Biochemist: The site mixes greasy helical side chains with charged ones, beside a strand offering backbone hydrogen bonds. How does a binder bury the hydrophobic part without stranding the polar groups? The target is the general stress protein FMN-binding split barrel domain-containing protein from Eubacteriales, possibly just one domain of it.

Target sequence: MLKPEEIIAARILMNTNEVFLSSVGAGGGPRSSIITKLRSEGHNVIYFGAPINSQKVQNIRQNQNASICYYSGSDSITLLGRVEFVTDNTLRKQLWHEWCKKTNAIALNEYDFCPMKFTTTEATFWIRNKLSTFTYE

Starting minibinder, 94 residues: MVLDEREAEAGGQRWEIEVYRDEDSGRQYISVENLDTGDRPRFSVEDAKAALRELMADDPELQSGLARSDALEDEDEEDLARRLMAAMAELFLD

Structure prediction before any mutation:
Amino acid sequence: MLKPEEIIAARILMNTNEVFLSSVGAGGGPRSSIITKLRSEGHNVIYFGAPINSQKVQNIRQNQNASICYYSGSDSITLLGRVEFVTDNTLRKQLWHEWCKKTNAIALNEYDFCPMKFTTTEATFWIRNKLSTFTYE
Amino acid sequence: MVLDEREAEAGGQRWEIEVYRDEDSGRQYISVENLDTGDRPRFSVEDAKAALRELMADDPELQSGLARSDALEDEDEEDLARRLMAAMAELFLD
């Protein structure tokens, strides 16, 4: 059953260009970094990219579990989920186009670009001064 | 099957709001798409209606904006879709 906080979380994400990704590093410790959102389907699916040799990509190869956090004002959203690498060539080309459009300070050739898909399994919101948690299939 | 749709411009970007019936499940959905970014949240119509009513009950300022579309209790399926699209446009495009 959809709650108002979920609509607000999707709206905030649409107005957010960069989010915080946490991946599981060697030894099990977290590594947090800023990533550029390329596309989203509400707070349930977020596409992003990184250089193929980056530490976050290596972490994800070893452990697909990750989290994404973003905010607007005093509202904050924490998403737990899993990351998959995008393998469909048509989608990879579309995400590469979005990467080039959104990133003017980082130049990669397409072969060094690693597009990924984050799928949310649990969300924790602090929205309108209320704490709530949702679990998804 | 698309039941209703509306295109709009806001903030220098192109948007599309659509109510459709999913052929596999038979459920109706409303989607809000930013055509320039590809972001497209979507919600079932029943869930969106319930959530918007709850949001309006909790926030008097939203009542003044969204309440002009009434309580979203209409019996006509097409009129409900039109009103829901208007409420979503006001929420997302503003």

Structural biologist: Every structure and outcome here is a prediction, with no measured affinity behind it. Initially, the binder's fourth strand pairs with target Ser40, its first helix covers target Leu2 to Ile7, and its third helix meets target Arg11 and Met14. Each round makes substitutions in the reference, the best binder so far.

Biochemist: True or false: Phe43 to Ala weakens predicted binding.

Structural biologist: True, severely, so the starting design remains the reference. Phe43, on the fourth strand, rests against target Leu2 and Ile7. With alanine, no reliable complex emerges, suggesting that a methyl group cannot replace the ring's hydrophobic bulk.

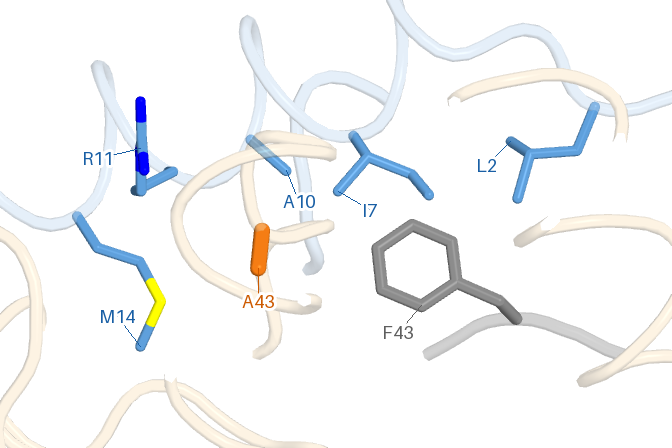
Phe43 to Ala laid onto the earlier pose near target Leu2 and Ile7, with the old side chain gray, the new one orange and target residues blue. In every panel, a dashed line is a polar contact in that particular model; the description keeps to bonds found in a majority of the models.

Biochemist: After Ala51 to Phe, does predicted binding go down?

Structural biologist: Yes, a long way. Ala51, in the first helix, nestles among target Leu2, Lys3, Pro4 and Ile7. The variant has no dependable pose, probably because a ring is too large for that space.

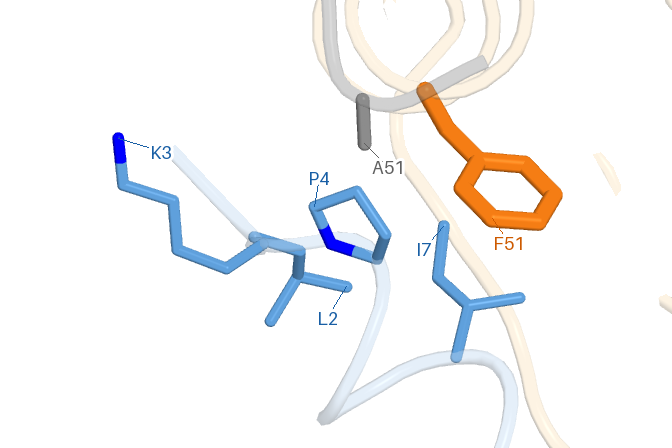
Ala51 to Phe beside target Leu2, Lys3, Pro4 and Ile7.

Biochemist: Your verdict on Arg40 to Ala, Phe43 to Met and Ala51 to His: help, hindrance or neither?

Structural biologist: A large predicted hindrance, again without a trustworthy pose. Arg40 pairs with target Ser40 through its backbone, which alanine could also do. Crowding at 51 or losing the ring at 43 seems likelier, but the effects cannot be separated.

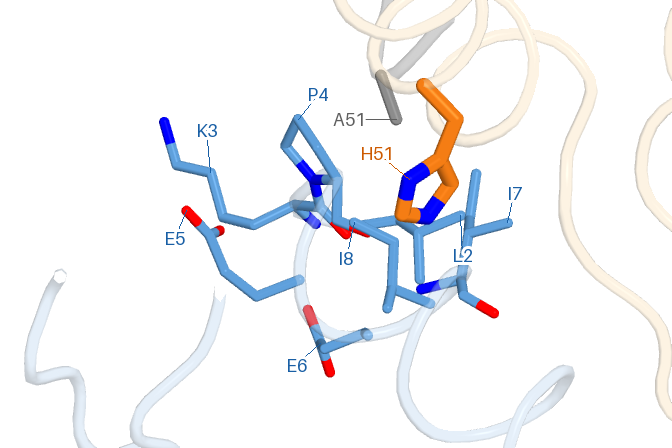
Ala51 to His laid onto the earlier pose, near target Leu2 through Ile8.

Biochemist: True or false: Asp47 to Glu weakens predicted binding.

Structural biologist: False, it strengthens it, and this becomes the reference. Asp47, in the first helix, only leans on target Leu2. Glutamate touches both target Met1 and Leu2 and hydrogen-bonds to their backbone. The extra methylene plausibly supplies the reach in this setting.

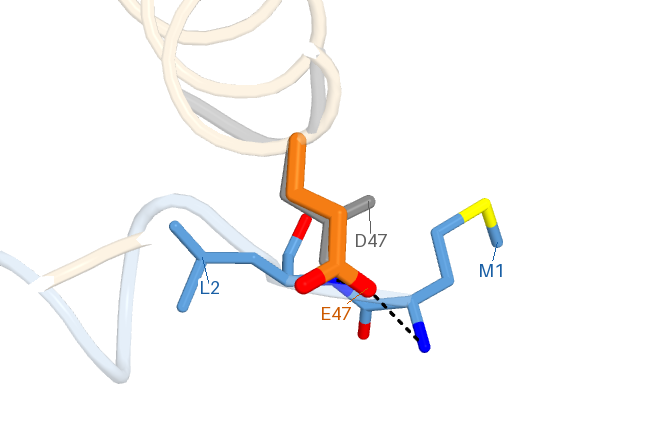
Asp47 to Glu beside target Met1 and Leu2.

Biochemist: With Thr37 to Leu and Glu54 to Leu, does predicted binding fall?

Structural biologist: Yes, sharply, and the pose becomes uncertain. Loop residue Thr37 grazes a largely charged patch including target Arg39, Glu98 and Lys102. Glu54, in the first helix, contacts target Pro4 and forms a salt bridge with target Lys3. Leucine may suit neither polar setting.

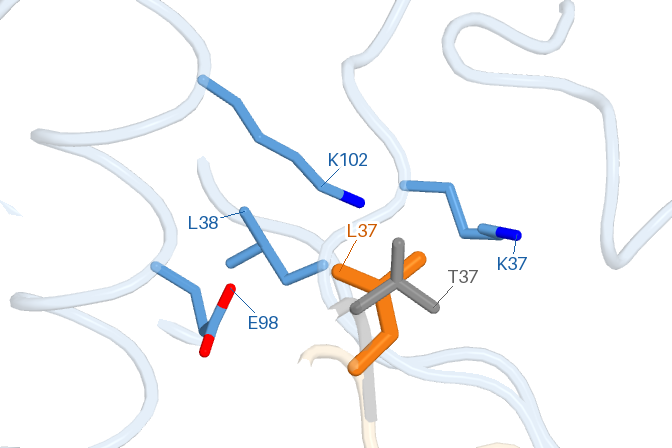
Thr37 to Leu near target Lys37, Leu38, Glu98 and Lys102.

Biochemist: Help, hindrance or neither: Pro41 to Ile, Glu54 to Arg and Asp58 to Leu?

Structural biologist: A major hindrance in the prediction. On the fourth strand, Ile41 keeps proline's contact with target Ala10 but trades target Met14 for Gly42. Arg54 puts a positive charge beside target Lys3, and Leu58 merely touches target Arg128, where aspartate forms a salt bridge. Those electrostatic costs may outweigh the bonds binder Arg40 gains with target Glu41 and Gly42.

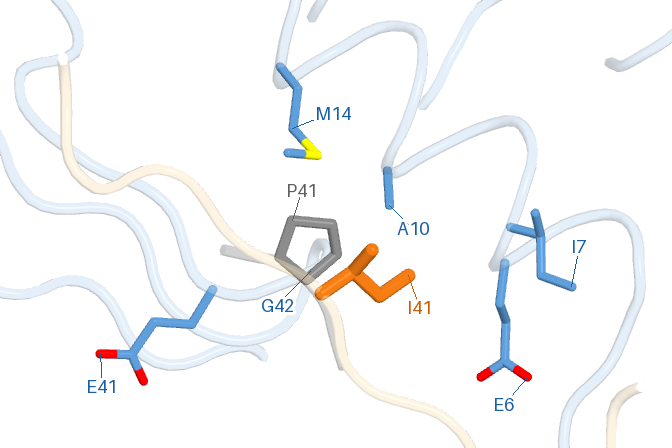
Pro41 to Ile near target Ala10, Met14 and Gly42.

Biochemist: True or false: Pro41 to Thr with Leu91 to Ile weakens predicted binding.

Structural biologist: False, it improves, and both are carried forward. Thr41 retains target Ala10 and Met14, while neighboring Arg40 gains a backbone hydrogen bond with target Gly42. Replacing proline may let the strand pair more fully, though that bond also appears in the previous, losing round. Ile91, in the third helix, keeps the backbone bond to target Arg11 but loses the packing. Neither substitution earns sole credit.

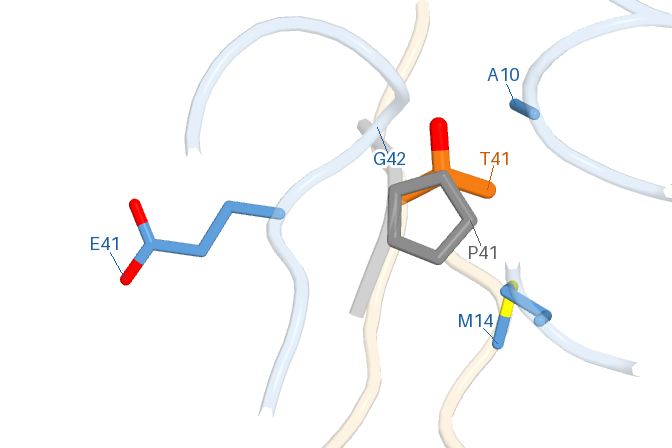
Pro41 to Thr near target Ala10, Met14, Glu41 and Gly42.

Biochemist: Does predicted binding drop after Asp39 to Leu, Glu54 to Ala and Asp59 to Glu?

Structural biologist: Yes, steeply, leaving no credible pose. Asp39, on the fourth strand, has a salt bridge with target Lys37 and a hydrogen bond to the backbone of target Ser40; leucine's side chain can make neither. Ala54 gives up the bridge to target Lys3, while Asp59 only brushes target Arg128. The lost polar bonds are the likely cause.

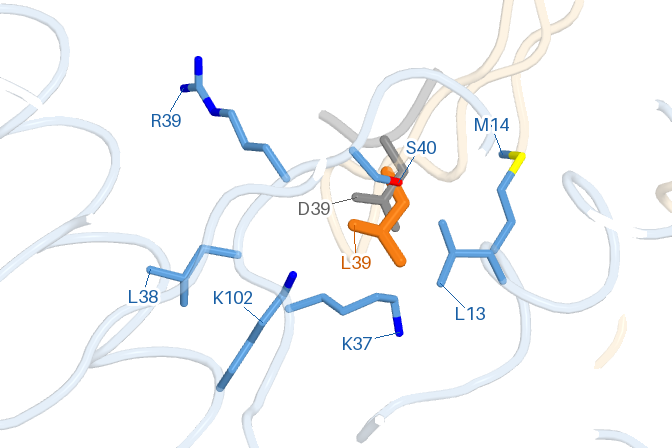
Asp39 to Leu near target Met14, Lys37 and Ser40.

Biochemist: Your verdict on Gly38 to Ser with Thr41 to Val?

Structural biologist: Neither help nor hindrance, as modelled, so the reference stands. Ser38 touches target Arg39, which glycine hardly reaches. Valine, shaped much like threonine, keeps target Ala10 and Met14 and adds Gly42. The threonine hydroxyl appears dispensable.

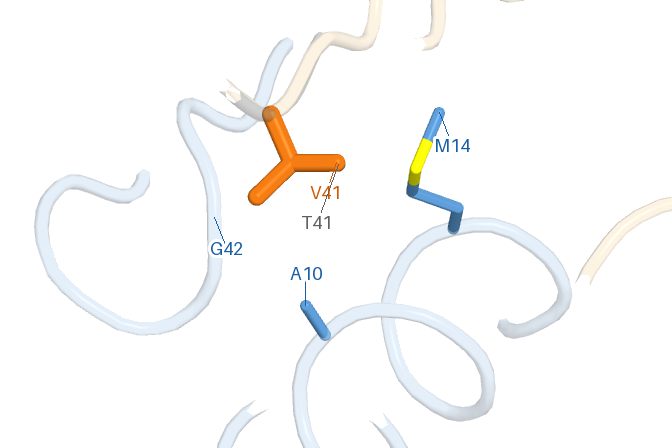
Thr41 to Val near target Ala10, Met14 and Gly42.

Biochemist: True or false: Glu47 to Asp with Asp94 to Asn weakens predicted binding.

Structural biologist: False, it barely shifts, and neither is kept. Asp47 still touches target Leu2 but loses the hydrogen bond to its backbone; residue 94 has no lasting target contact. Glutamate's earlier advantage may depend on context, since its bond to target Met1 is already absent in this reference.

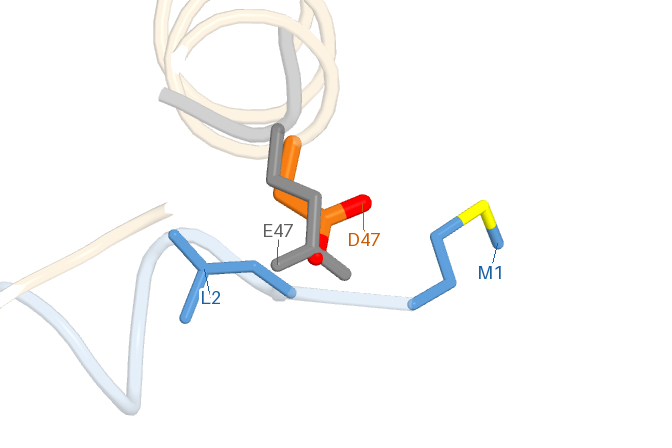
Glu47 to Asp beside target Met1 and Leu2.

Biochemist: After Thr41 to Phe and Glu46 to Lys, does predicted binding go down?

Structural biologist: No, it goes up, giving a new reference. Phe41 keeps target Ala10, leaves Met14 and reaches Ile7 and Gly42, while binder Phe43 loses Ile7. In the first helix, Lys46 just skims target Met1, Glu47 now bonds backbone to backbone with target Leu2, and Ala48 packs there too. The ring plausibly fills the hydrophobic patch better, though it is not tested alone.

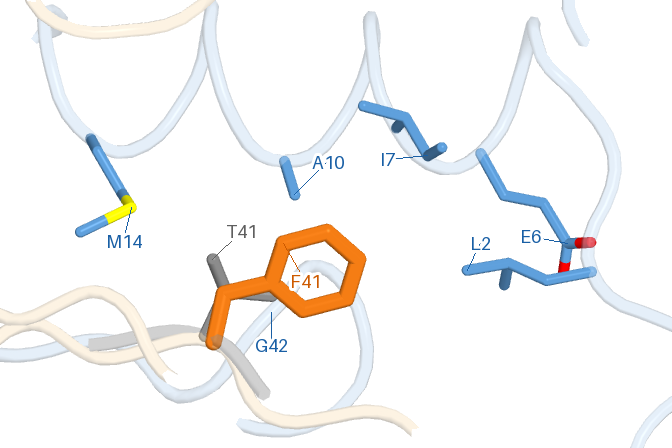
Thr41 to Phe near target Leu2, Ile7, Ala10 and Gly42.

Biochemist: Asp39 to Ser: help, hindrance or neither?

Structural biologist: A predicted hindrance. Serine still contacts target Met14 and bonds to the backbone of target Ser40, but loses the salt bridge with target Lys37 and a second hydrogen bond to Ser40. Those losses may contribute, as may binder Ala48 and Phe92 leaving target Leu2 and Ile7, respectively.

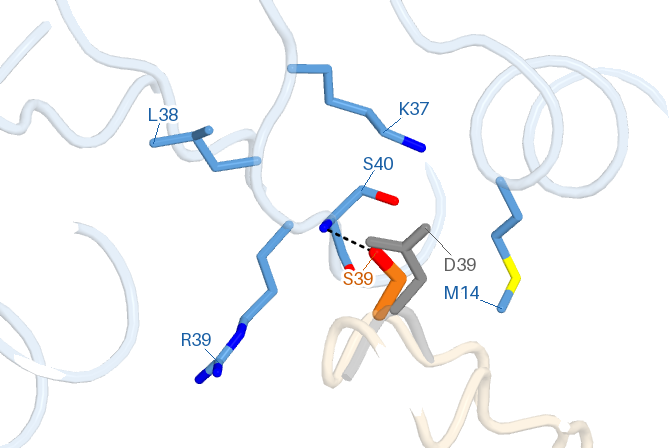
Asp39 to Ser near target Met14, Lys37 and Ser40.

Biochemist: True or false: Pro60 to Glu with Ile91 to Leu weakens predicted binding.

Structural biologist: True, so both are dropped. Residue 60, in the second helix, makes no sustained target contact. Leu91 regains a backbone bond to target Arg11, which Ile91 now scarcely touches. However, binder Ala48 and Ala51 lose target Leu2 and Lys3, and binder Glu54 approaches the like-charged target Glu5. A shifted first helix may be responsible.

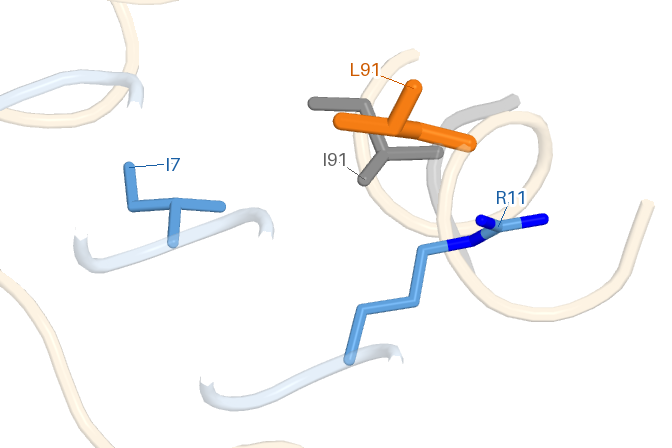
Ile91 to Leu near target Ile7 and Arg11.

Biochemist: Does predicted binding decline with Val2 to Ile, Pro60 to Glu and Met85 to Val?

Structural biologist: No, it rises, and all three enter the reference. None of these positions, in the first strand and the second and third helices, steadily touches the target, and binder Asp39 even loses a hydrogen bond to target Ser40. The contacts do not explain the gain.

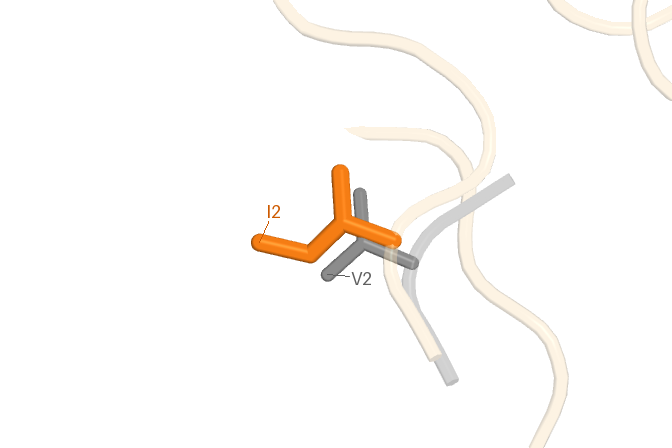
Val2 to Ile, with no target residue close enough to draw.

Biochemist: Your verdict on Glu33 to Asp, Asp39 to Phe and Phe41 to Ile?

Structural biologist: A severe predicted hindrance. Asp33, on the third strand, loses a marginal contact with target Met14. Phe39 lies against target Ala10 and Met14 but forfeits the bonds to target Lys37 and Ser40. Ile41 keeps only target Gly42, abandoning Leu2, Ile7 and Ala10. Moving the ring along the strand seems to cost both polar bonding and packing.

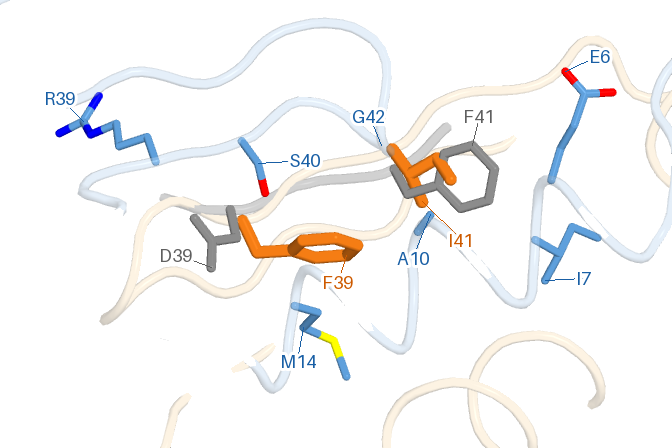
Asp39 to Phe and Phe41 to Ile near target Ile7, Ala10, Met14, Ser40 and Gly42.

Biochemist: True or false: Asp39 to Ser weakens predicted binding in the current reference.

Structural biologist: False, it stays about level, and Asp39 remains. The bridge to target Lys37 disappears again, but this time serine makes both hydrogen bonds to target Ser40, where this reference's aspartate makes one. That may compensate, so the bridge looks replaceable in some settings.

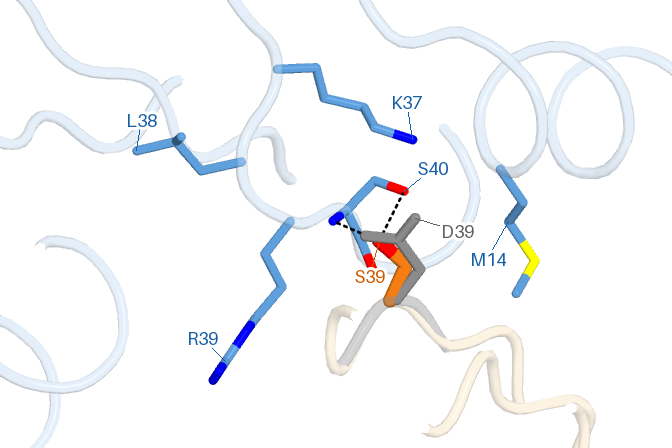
Asp39 to Ser near target Met14, Lys37 and Ser40.

Biochemist: After Arg40 to Tyr and Glu54 to Gln, is predicted binding lower?

Structural biologist: Yes, it falls. Tyr40 preserves the backbone pairing with target Ser40 and Gly42 but loses arginine's packing and salt bridge with target Glu41. Gln54 stays on target Pro4 but loses glutamate's bridge, now to target Arg128. Either missing charge could matter.

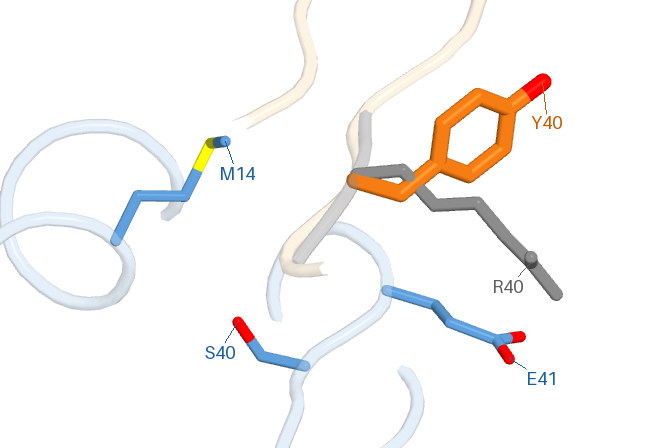
Arg40 to Tyr near target Met14, Ser40 and Glu41.

Biochemist: Help, hindrance or neither: Phe41 to Leu with Glu54 to Trp?

Structural biologist: A large hindrance, as computed. Leu41 holds target Ile7 and Ala10 but releases Leu2 and Gly42. Trp54 spreads over target Pro4, Glu5, Ile8, Ile127 and Arg128, without the salt bridge. Its wider footprint apparently cannot offset what the pair gives up.

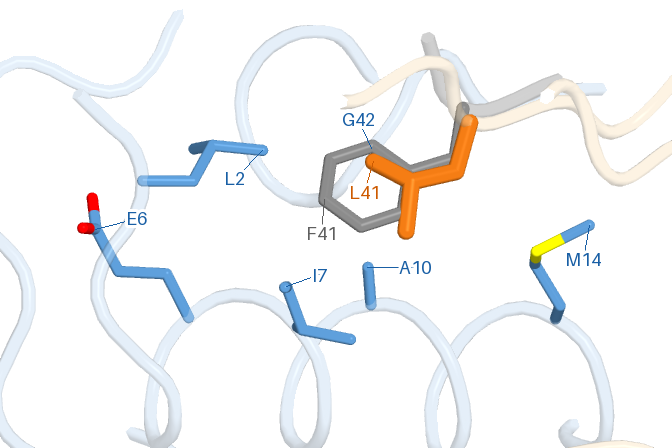
Phe41 to Leu near target Leu2, Ile7, Ala10 and Gly42.

Biochemist: True or false: Gln13 to Asp, Glu33 to Val and Phe92 to Tyr together weaken predicted binding.

Structural biologist: True. Residue 13 has no stable target contact, and residue 33 only grazes target Met14 either way. Tyr92, in the third helix, keeps phenylalanine's packing against target Ile7, Arg11 and Met14 and adds a hydrogen bond to the Ile7 backbone. These contacts leave the decline unexplained.

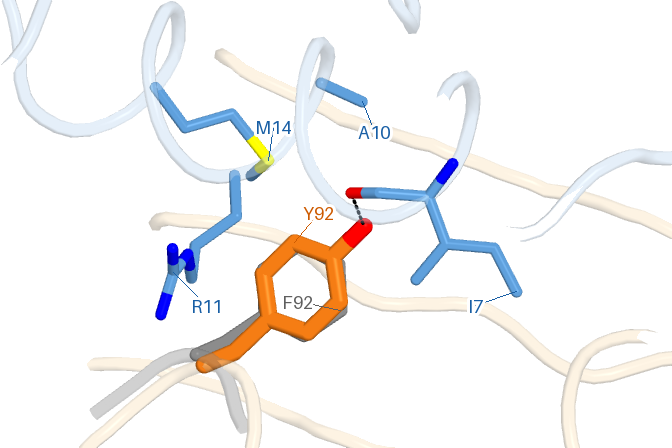
Phe92 to Tyr near target Ile7, Ala10, Arg11 and Met14.

Biochemist: Which design comes out best?

Structural biologist: The reference carrying Val2 to Ile, Pro41 to Phe, Glu46 to Lys, Asp47 to Glu, Pro60 to Glu, Met85 to Val and Leu91 to Ile. It is predicted to bind far better than the start, with a confidently modelled interface.

Final sequence: MILDEREAEAGGQRWEIEVYRDEDSGRQYISVENLDTGDRFRFSVKEAKAALRELMADDEELQSGLARSDALEDEDEEDLARRLVAAMAEIFLD

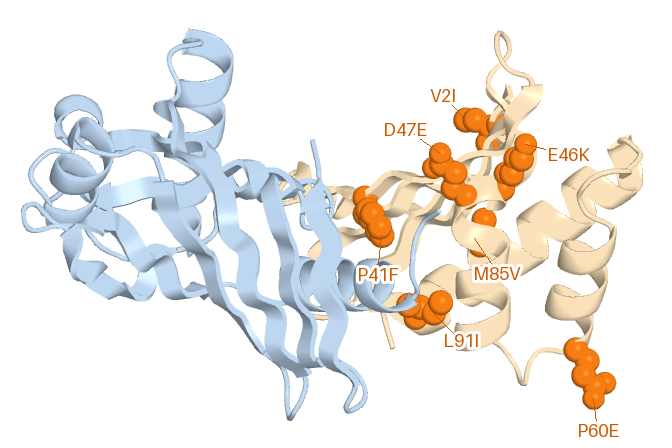
The whole final complex, with the target pale blue, the binder pale orange and side chains that differ from the start as orange spheres.

Biochemist: So what does this target want from a binder?

Structural biologist: The predictions favor aromatic cover for its hydrophobic patch: binder Phe41 over target Leu2, Ile7 and Ala10, Phe43 on Leu2, and Phe92 against Ile7, Arg11 and Met14, with binder Trp15 and Leu55 alongside. The first helix sits close to the target's N-terminus, favoring small Ala51 and, less consistently, glutamate at 47.

Around that core, they favor polar partners. Binder Arg40 pairs its backbone with target Ser40 and Gly42 and its charge with target Glu41. Position 39 suits a small hydrogen-bonding side chain, with aspartate also reaching target Lys37, and Glu54 offers an acid to target Lys3 or Arg128.

They disfavor alanine at 43, bulk at 51, trading Phe41 for an aliphatic residue, hydrophobic residues at 39 and removing the acid at 54. The first two warnings rest on single substitutions; the others come from combinations and are less certain.